The target was a bacterial DUF4258 domain-containing protein.

Target sequence: MIEYEFSEHAYDMLRERNIQEAWVELALEDPEKKQPKDDGMLHYIRSIEQHGGRYLRVVVNPDARPQRIVTVFFDRRVRRPQ

Starting nanobody, numbered sequentially along its chain: QVQLVESGGGLVQAGGSLRLSCAASGRTSSIYSMGWFRQAPGKERESVAAISWGVGLIHYADSVKGRFTISRDNSKNTVYLQMNSLKPEDTAVYYCAASEGSFFHKEEDYDYWGQGTQVTVSS

Every structure and binding effect described here came from prediction, and none from measurement.

Round one paired p.Ser102Asp with p.Asp109Leu in the binder's CDR3, where Ser102 had hydrogen-bonded to target Gln20 and Asp109 had formed a salt bridge with target Arg15. The prediction was looser binding than the parent sequence, meaning the best design so far, so both mutations were dropped. No reliable pose emerged to show which was responsible.

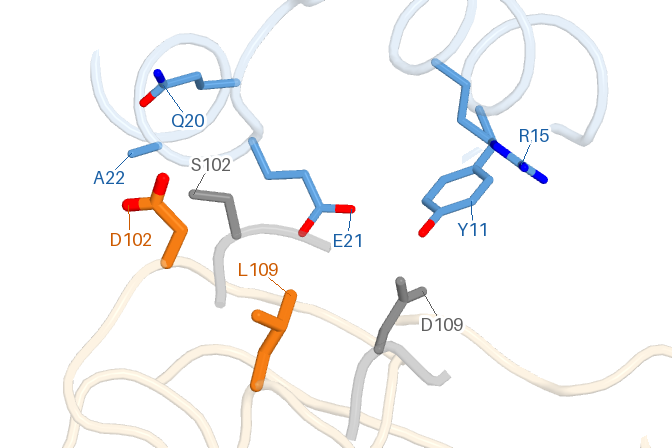
Here are p.Ser102Asp and p.Asp109Leu near target Arg15 and Gln20, with old side chains gray, new ones orange and target residues blue. Here and below, any dashes link polar atoms that lie close in one sampled model; the text follows the consensus of the predictions, so the two can differ.

Round two combined p.Gly56Ala in CDR2 with p.Phe103Gly in CDR3. Gly56 had shared a backbone hydrogen bond with target Tyr4, and Phe103 had rested against target Tyr11, Arg15 and Glu21. The variant showed better predicted binding and became the parent sequence. Ala56 kept its bond and reached target Glu3, Gly103 only grazed the surface, and binder Ile58 gained a backbone bond to target Phe6. Removing the ring may have let CDR2 settle along the target's strand, though neither mutation was tested alone.

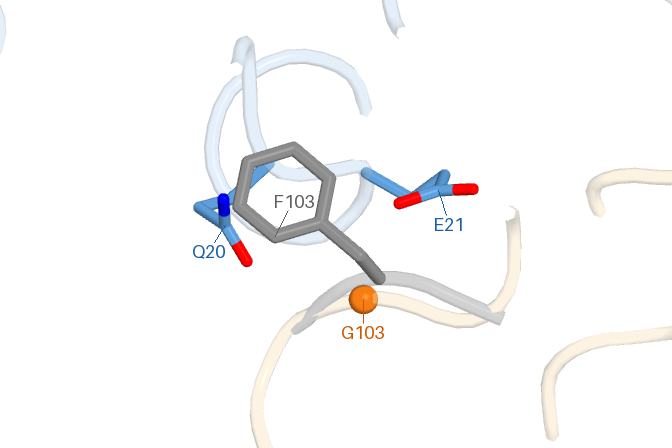
This is p.Phe103Gly beside target Gln20 and Glu21, with the old binder laid onto the new pose.

Round three brought p.Ser102Asn and p.Gly103Ala. Ser102 had hydrogen-bonded to target Gln20 and the backbone of Glu21 and Ala22, while Gly103 had brushed target Gln20 and Glu21. The computed result was an improvement on the parent sequence, and both were carried forward. Asn102 kept those bonds and added packing against target Gln20 and Ala22; Ala103 still made little contact. The extra packing, or a loop stiffened by losing glycine, may have helped.

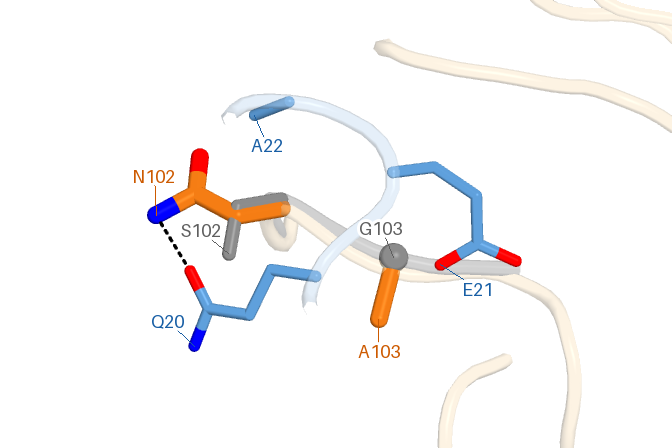
Target Gln20, Glu21 and Ala22 appear with p.Ser102Asn and p.Gly103Ala.

Round four made one mutation, p.Tyr32Phe in CDR1. The tyrosine had leaned on target Glu21 and Ala22, hydrogen-bonding to their backbone and to Glu25. Carrying phenylalanine, the binder was improved in predicted binding, and it became the parent sequence. The ring now packed against all three residues without those bonds. A buried hydroxyl must repay the cost of leaving water, and this one perhaps had not.

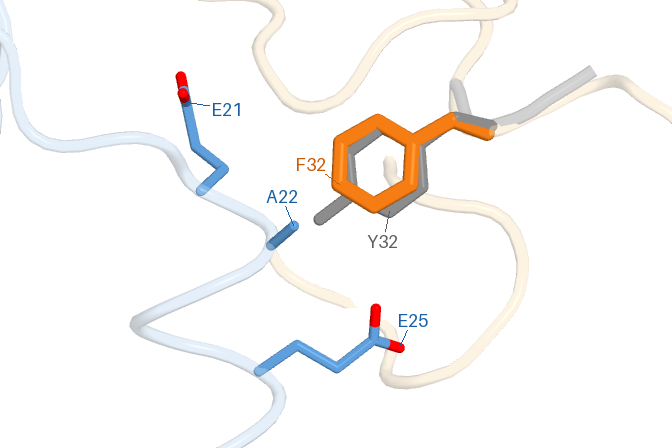
Here p.Tyr32Phe faces target Glu21, Ala22 and Glu25.

Round five tried p.Leu57Ile and p.Asn102Ser. Leu57, in CDR2, had nestled among the target's strand residues Tyr4 and Phe6 and helix residues Glu21, Val24 and Glu25; Asn102 had covered target Gln20 and Ala22. By prediction, this was probably a far weaker binder than the parent sequence, which stayed in place. Ile57 traded target Glu21 and Val24 for Leu28, and Ser102 stopped packing against target Ala22. Isoleucine branches nearer the backbone, which may have spoiled the fit.

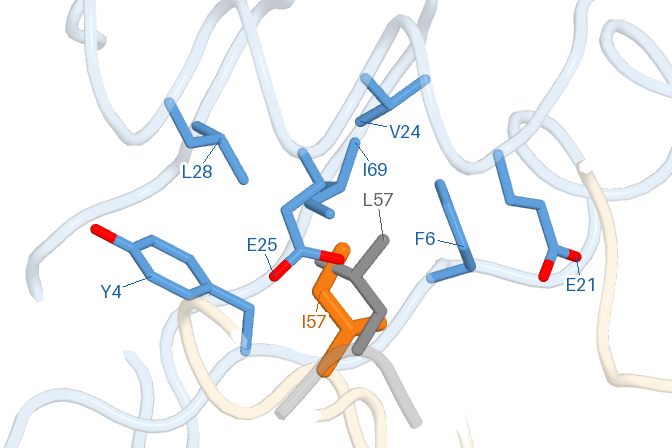
This view shows p.Leu57Ile among target Tyr4, Phe6, Glu21, Val24, Glu25 and Leu28.

Round six joined p.His59Val in CDR2 to p.Phe104Tyr in CDR3. His59 had touched target Phe6 and Tyr11 and hydrogen-bonded to Glu8. Phe104 had lain against target Glu21, its backbone bonding to that residue and Tyr11. Binding was expected to be much looser, and the pair was discarded. Val59 retained only target Phe6, while Tyr104 bonded to target Glu25 but lost its backbone bonds. Either loss could have outweighed the new bond.

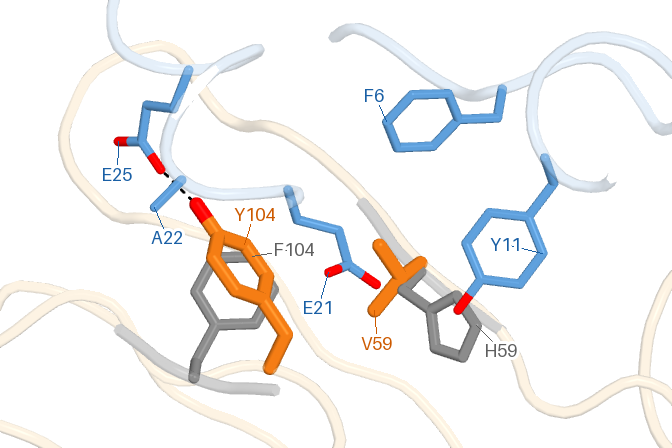
Here are p.His59Val and p.Phe104Tyr near target Phe6, Tyr11, Glu21 and Glu25, with the old binder superposed on the new pose.

Round seven tested p.Leu57Asp with p.Asn102Ser, replacing the leucine between the target's strand and helix and the asparagine over target Gln20 and Ala22. The variant showed far poorer predicted binding and was set aside. It gave no trustworthy pose, but burying a carboxylate beside target Glu21 and Glu25 would plausibly be costly.

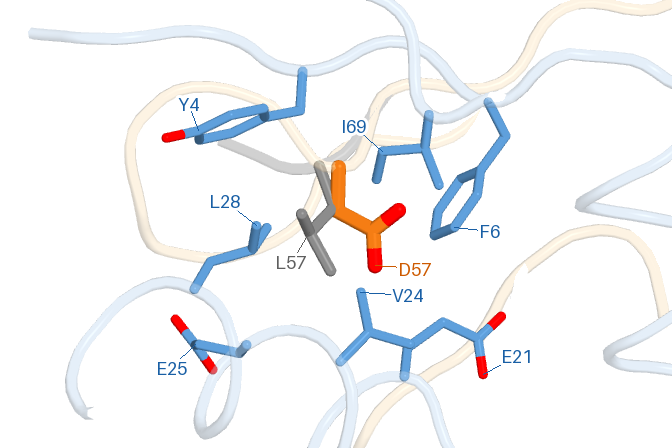
The p.Leu57Asp variant is laid onto the earlier pose, near target Phe6, Glu21 and Glu25.

Round eight introduced p.Ala103Gly and p.His105Arg in CDR3. Ala103 had skimmed target Gln20 and Glu21, while His105 had packed against target Tyr11, Leu14, Arg15 and Glu21, bonding to Glu21 through both backbone and side chain. The modelled outcome was a large regression, and neither was kept. Gly103 remained peripheral, and Arg105 held on to target Tyr11 but left the others, forming a salt bridge with Glu8. That bridge apparently could not replace histidine's close fit, though a looser loop may have contributed.

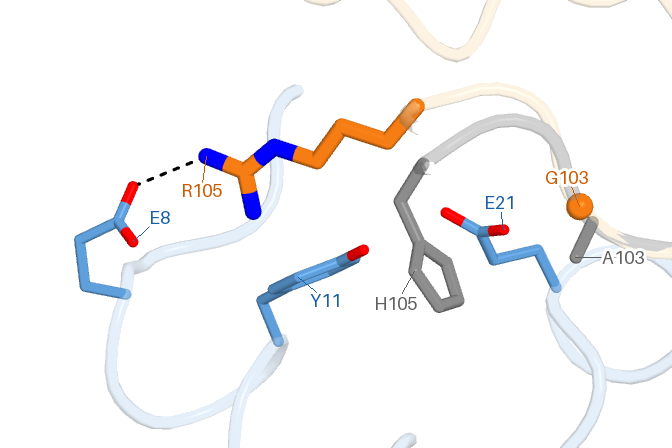
Target Glu8, Tyr11 and Glu21 accompany p.Ala103Gly and p.His105Arg, with the old binder placed on the new pose.

Round nine combined p.Phe32Met and p.His59Phe. Phe32 had covered target Glu21, Ala22 and Glu25, and His59 had met target Phe6, Glu8 and Tyr11. Carrying both, the binder was severely impaired in predicted binding, so the parent sequence stood. With no dependable pose, the cause stayed open, although phenylalanine cannot supply histidine's hydrogen bond to target Glu8.

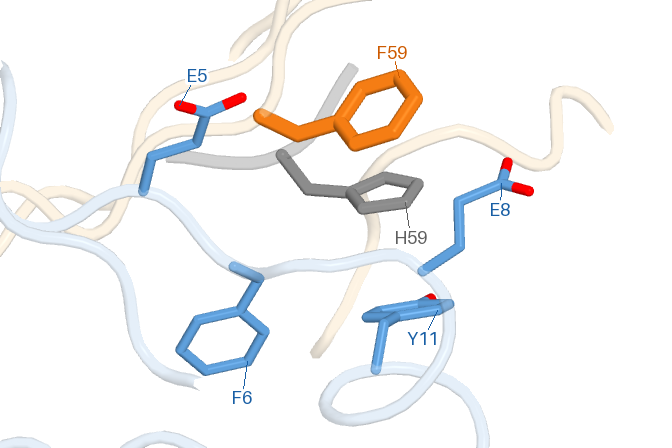
This is p.His59Phe beside target Glu5, Phe6, Glu8 and Tyr11.

Round ten paired p.Leu57Ile with p.Ala103Gly, changing the leucine that spanned the target's strand and helix and the alanine that brushed target Gln20 and Glu21. This was predicted to be a much weaker binder and was not retained. Gly103 hardly made contact, and Ile57 lost target Tyr4, Glu21 and Val24 while gaining Leu28. As in round five, binder Ile58 lost its backbone bond to target Phe6, suggesting that isoleucine at 57 disturbed its neighbours.

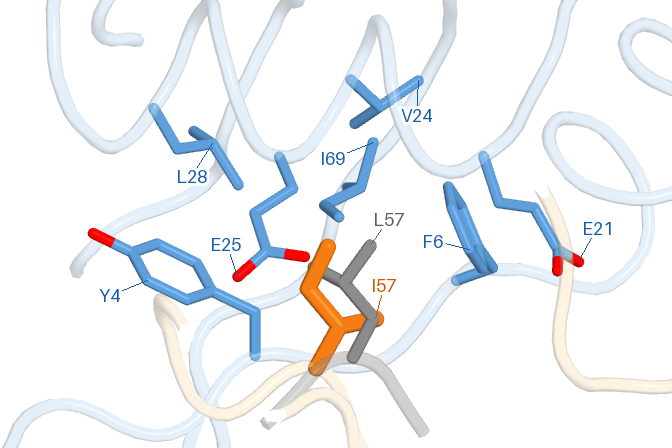
Target Tyr4, Phe6, Glu21, Val24 and Leu28 surround p.Leu57Ile.

Round eleven tried p.Phe104Pro alone, where phenylalanine had packed against target Glu21 and made backbone bonds to it and Tyr11. The prediction was far looser binding than the parent sequence, and proline was rejected. No convincing pose resulted, but proline lacks an amide hydrogen and restricts the backbone, which may have disrupted those bonds.

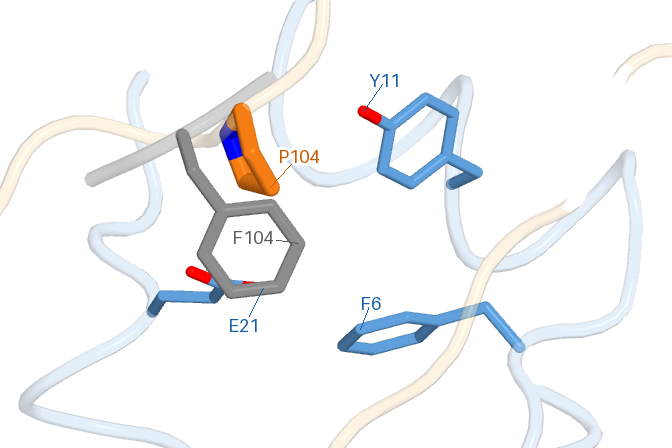
Here is p.Phe104Pro near target Phe6, Tyr11 and Glu21.

Round twelve brought p.His105Arg and p.Lys106Tyr. His105 had sat among target Tyr11, Leu14, Arg15 and Glu21, and Lys106 had just reached target Arg15 and Asn18. The variant showed much poorer computed binding and was dropped. Arg105 kept most of the packing and formed a salt bridge with target Glu21, while Tyr106 grazed target Arg15. These contacts did not readily explain so large a fall, though binder His59 also parted from target Phe6.

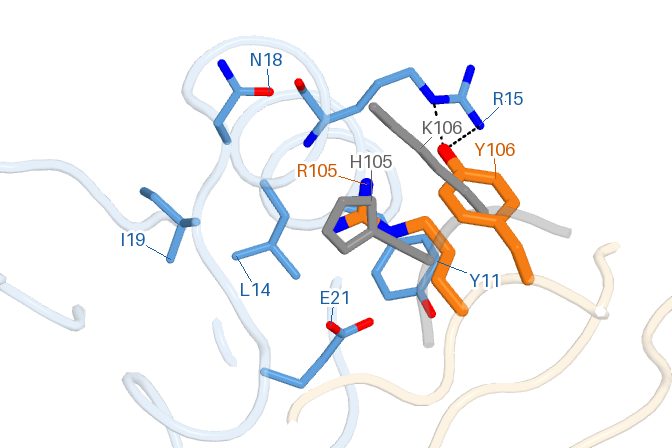
This view shows p.His105Arg and p.Lys106Tyr with target Tyr11, Leu14, Arg15, Asn18 and Glu21.

Round thirteen tested p.Asn102Ser and p.Phe104Leu. Asn102 had packed against target Gln20 and Ala22, and Phe104 had engaged target Tyr11 and Glu21. The predicted result was a steep regression from the parent sequence, which was retained. Ser102 bonded to target Gln20 but gave up packing against Ala22, and Leu104 lost its backbone bonds and nearly all contact. The aromatic ring may have been holding this stretch of CDR3 in position.

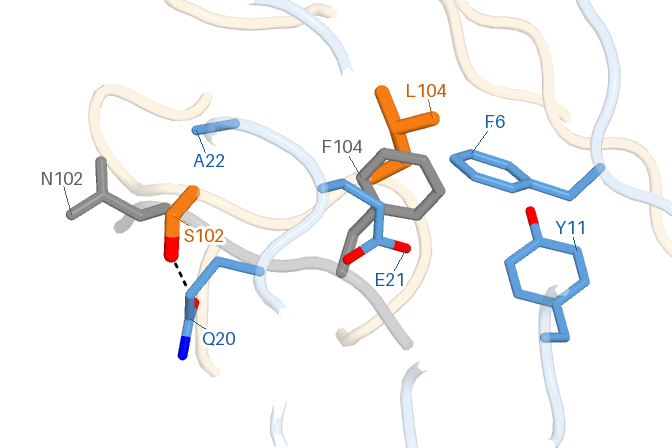
Target Phe6, Tyr11, Gln20, Glu21 and Ala22 appear with p.Asn102Ser and p.Phe104Leu.

Round fourteen joined p.Leu57Ile to p.Lys106Tyr. Leu57 had filled the space by target Phe6 and Val24, and Lys106 had skirted target Arg15 and Asn18. Carrying these, the binder was greatly impaired in modelled binding, and both were discarded. The pose was too uncertain to interpret, but the result matched the earlier isoleucine variants.

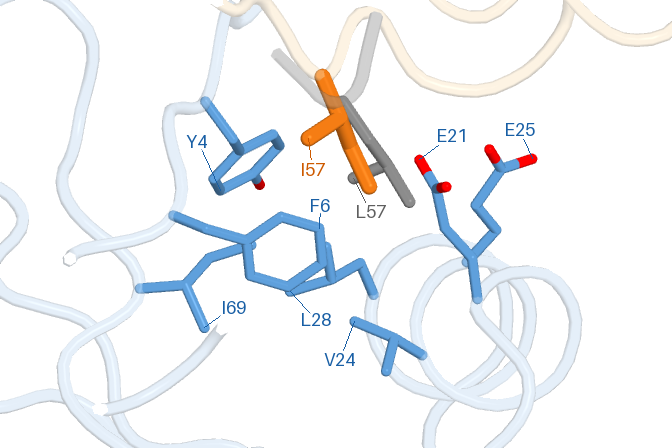
Here p.Leu57Ile lies near target Tyr4, Phe6, Val24 and Glu25.

Round fifteen combined p.Phe104Leu and p.His105Arg, at neighbours that had both engaged target Tyr11 and Glu21. By prediction, this was probably a far weaker binder, and it was set aside. Leu104 touched target Phe6 and Glu21, while Arg105 turned toward target Glu8, leaving Leu14, Arg15 and Glu21. Binder Leu57 also lost target Glu21 and Val24, so the disturbance seemed to spread into CDR2.

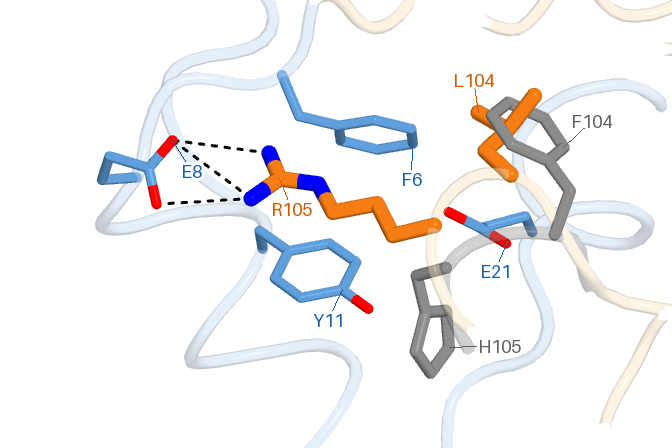
Here are p.Phe104Leu and p.His105Arg by target Phe6, Glu8, Tyr11 and Glu21, with the old binder overlaid on the new pose.

Round sixteen introduced p.Val55Asp and p.Lys106Arg. Val55, in CDR2, had rested against target Tyr4, Glu25 and Glu29, and Lys106 had lightly met target Arg15 and Asn18. Binding was expected to be much looser than with the parent sequence, so neither survived. No reliable pose was found, though aspartate could have been repelled by the two glutamates.

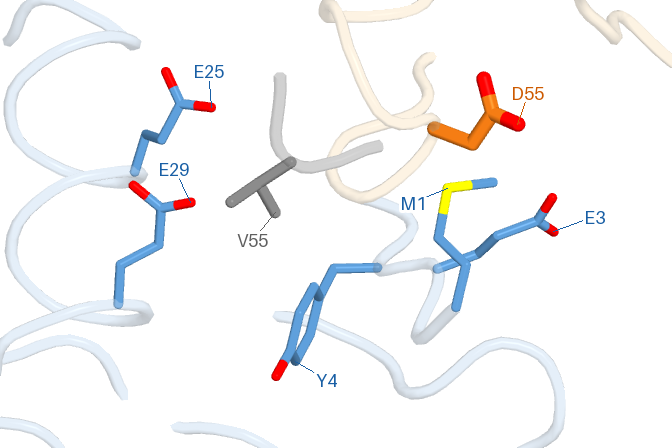
The p.Val55Asp variant is placed on the earlier pose, beside target Tyr4, Glu25 and Glu29.

Round seventeen paired p.Gly54Leu in CDR2 with p.Phe104Asn. Gly54 had scarcely reached target Glu25, and Phe104 had lain against target Glu21. The variant showed far poorer predicted binding and was rejected. Without a credible pose, crowding at 54 and loss of the ring at 104 both remained possible causes.

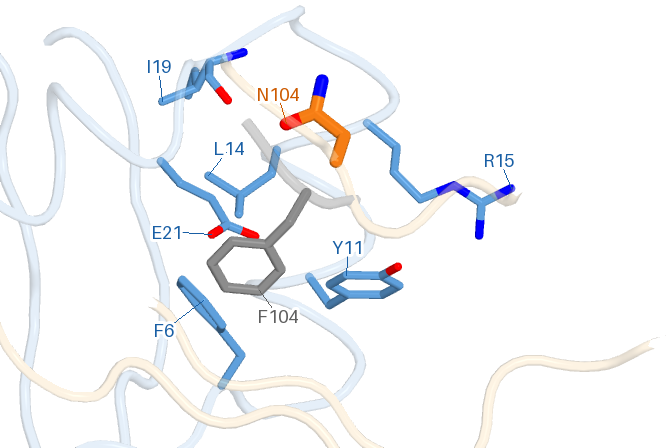
This is p.Phe104Asn near target Phe6, Tyr11 and Glu21.

Round eighteen tried p.Phe32Leu and p.Leu57Thr. Both old side chains had packed against target Glu21 and Glu25, with Leu57 also reaching the target's strand. The computed outcome was a large regression, leaving the parent sequence unchanged. The pose was unresolved, but two smaller side chains, one of them polar, may have left the helix poorly covered.

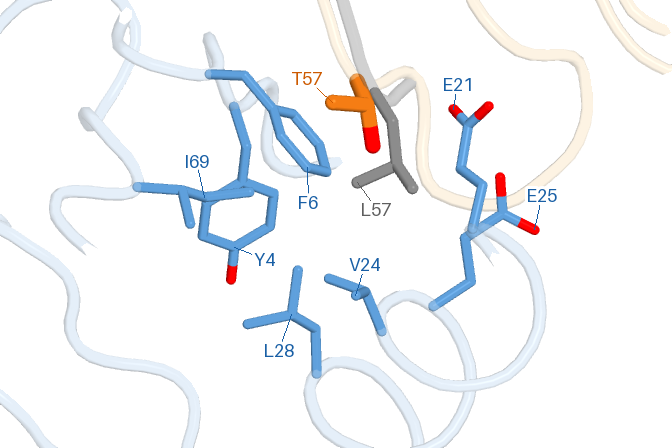
Target Tyr4, Phe6, Glu21, Val24 and Glu25 surround p.Leu57Thr.

Round nineteen tested p.His105Arg by itself, replacing the histidine lodged among target Tyr11, Leu14, Arg15 and Glu21. Carrying it, the binder was strongly impaired in predicted binding, and it was dropped. Arg105 formed a salt bridge with target Glu21 but packed only against Tyr11. This mutation alone was therefore enough for a large loss, suggesting that a compact ring mattered more here than positive charge.

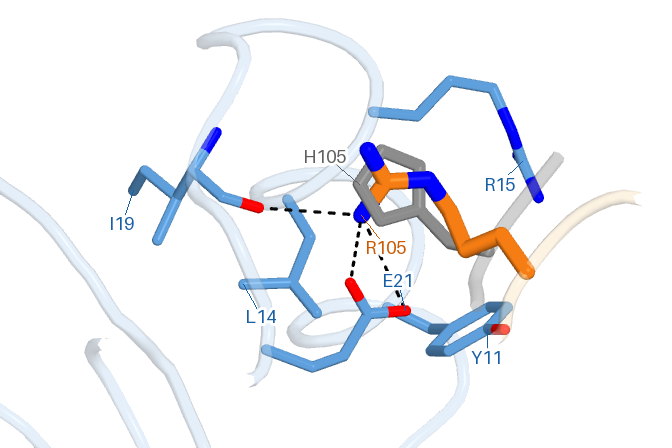
Here p.His105Arg faces target Tyr11, Leu14, Arg15 and Glu21.

The best design was thus the one from round four, carrying p.Tyr32Phe, p.Gly56Ala, p.Ser102Asn and p.Phe103Ala relative to the start. It was predicted to bind far better than the starting nanobody, with moderate confidence in its modelled interface.

Its sequence was: QVQLVESGGGLVQAGGSLRLSCAASGRTSSIFSMGWFRQAPGKERESVAAISWGVALIHYADSVKGRFTISRDNSKNTVYLQMNSLKPEDTAVYYCAASEGNAFHKEEDYDYWGQGTQVTVSS

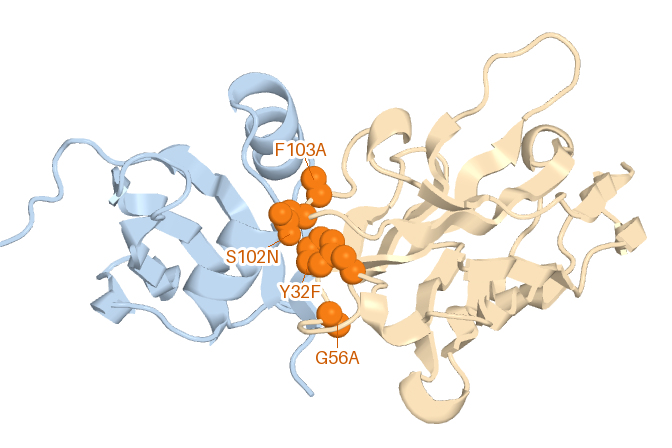
The whole complex shows the target in pale blue and the binder in pale orange, with side chains that differ from the start as orange spheres.

So what did this target want from a binder? The predictions favored a CDR2 that paired with the target's strand through the backbones of binder Ala56 and Ile58. Around that pairing they favored nonpolar Val55, Leu57 wedged between strand and helix, and His59 reaching target Phe6, Glu8 and Tyr11. In CDR1 they preferred a plain aromatic ring at 32, the only gain traced to a single mutation. In CDR3 they favored Asn102 against target Gln20 and Ala22, a small residue at 103, and the rings of Phe104 and His105 around target Glu21.

They argued most directly against proline at binder position 104 and arginine at 105. On the less certain evidence of paired mutations, they also disfavored acidic residues at 55, 57 and 102, beta-branched residues at 57, and the replacements tried for binder Phe32, His59 and Phe104. Although this face of the target was rich in glutamate, the predictions rewarded close packing and backbone hydrogen bonds over added salt bridges.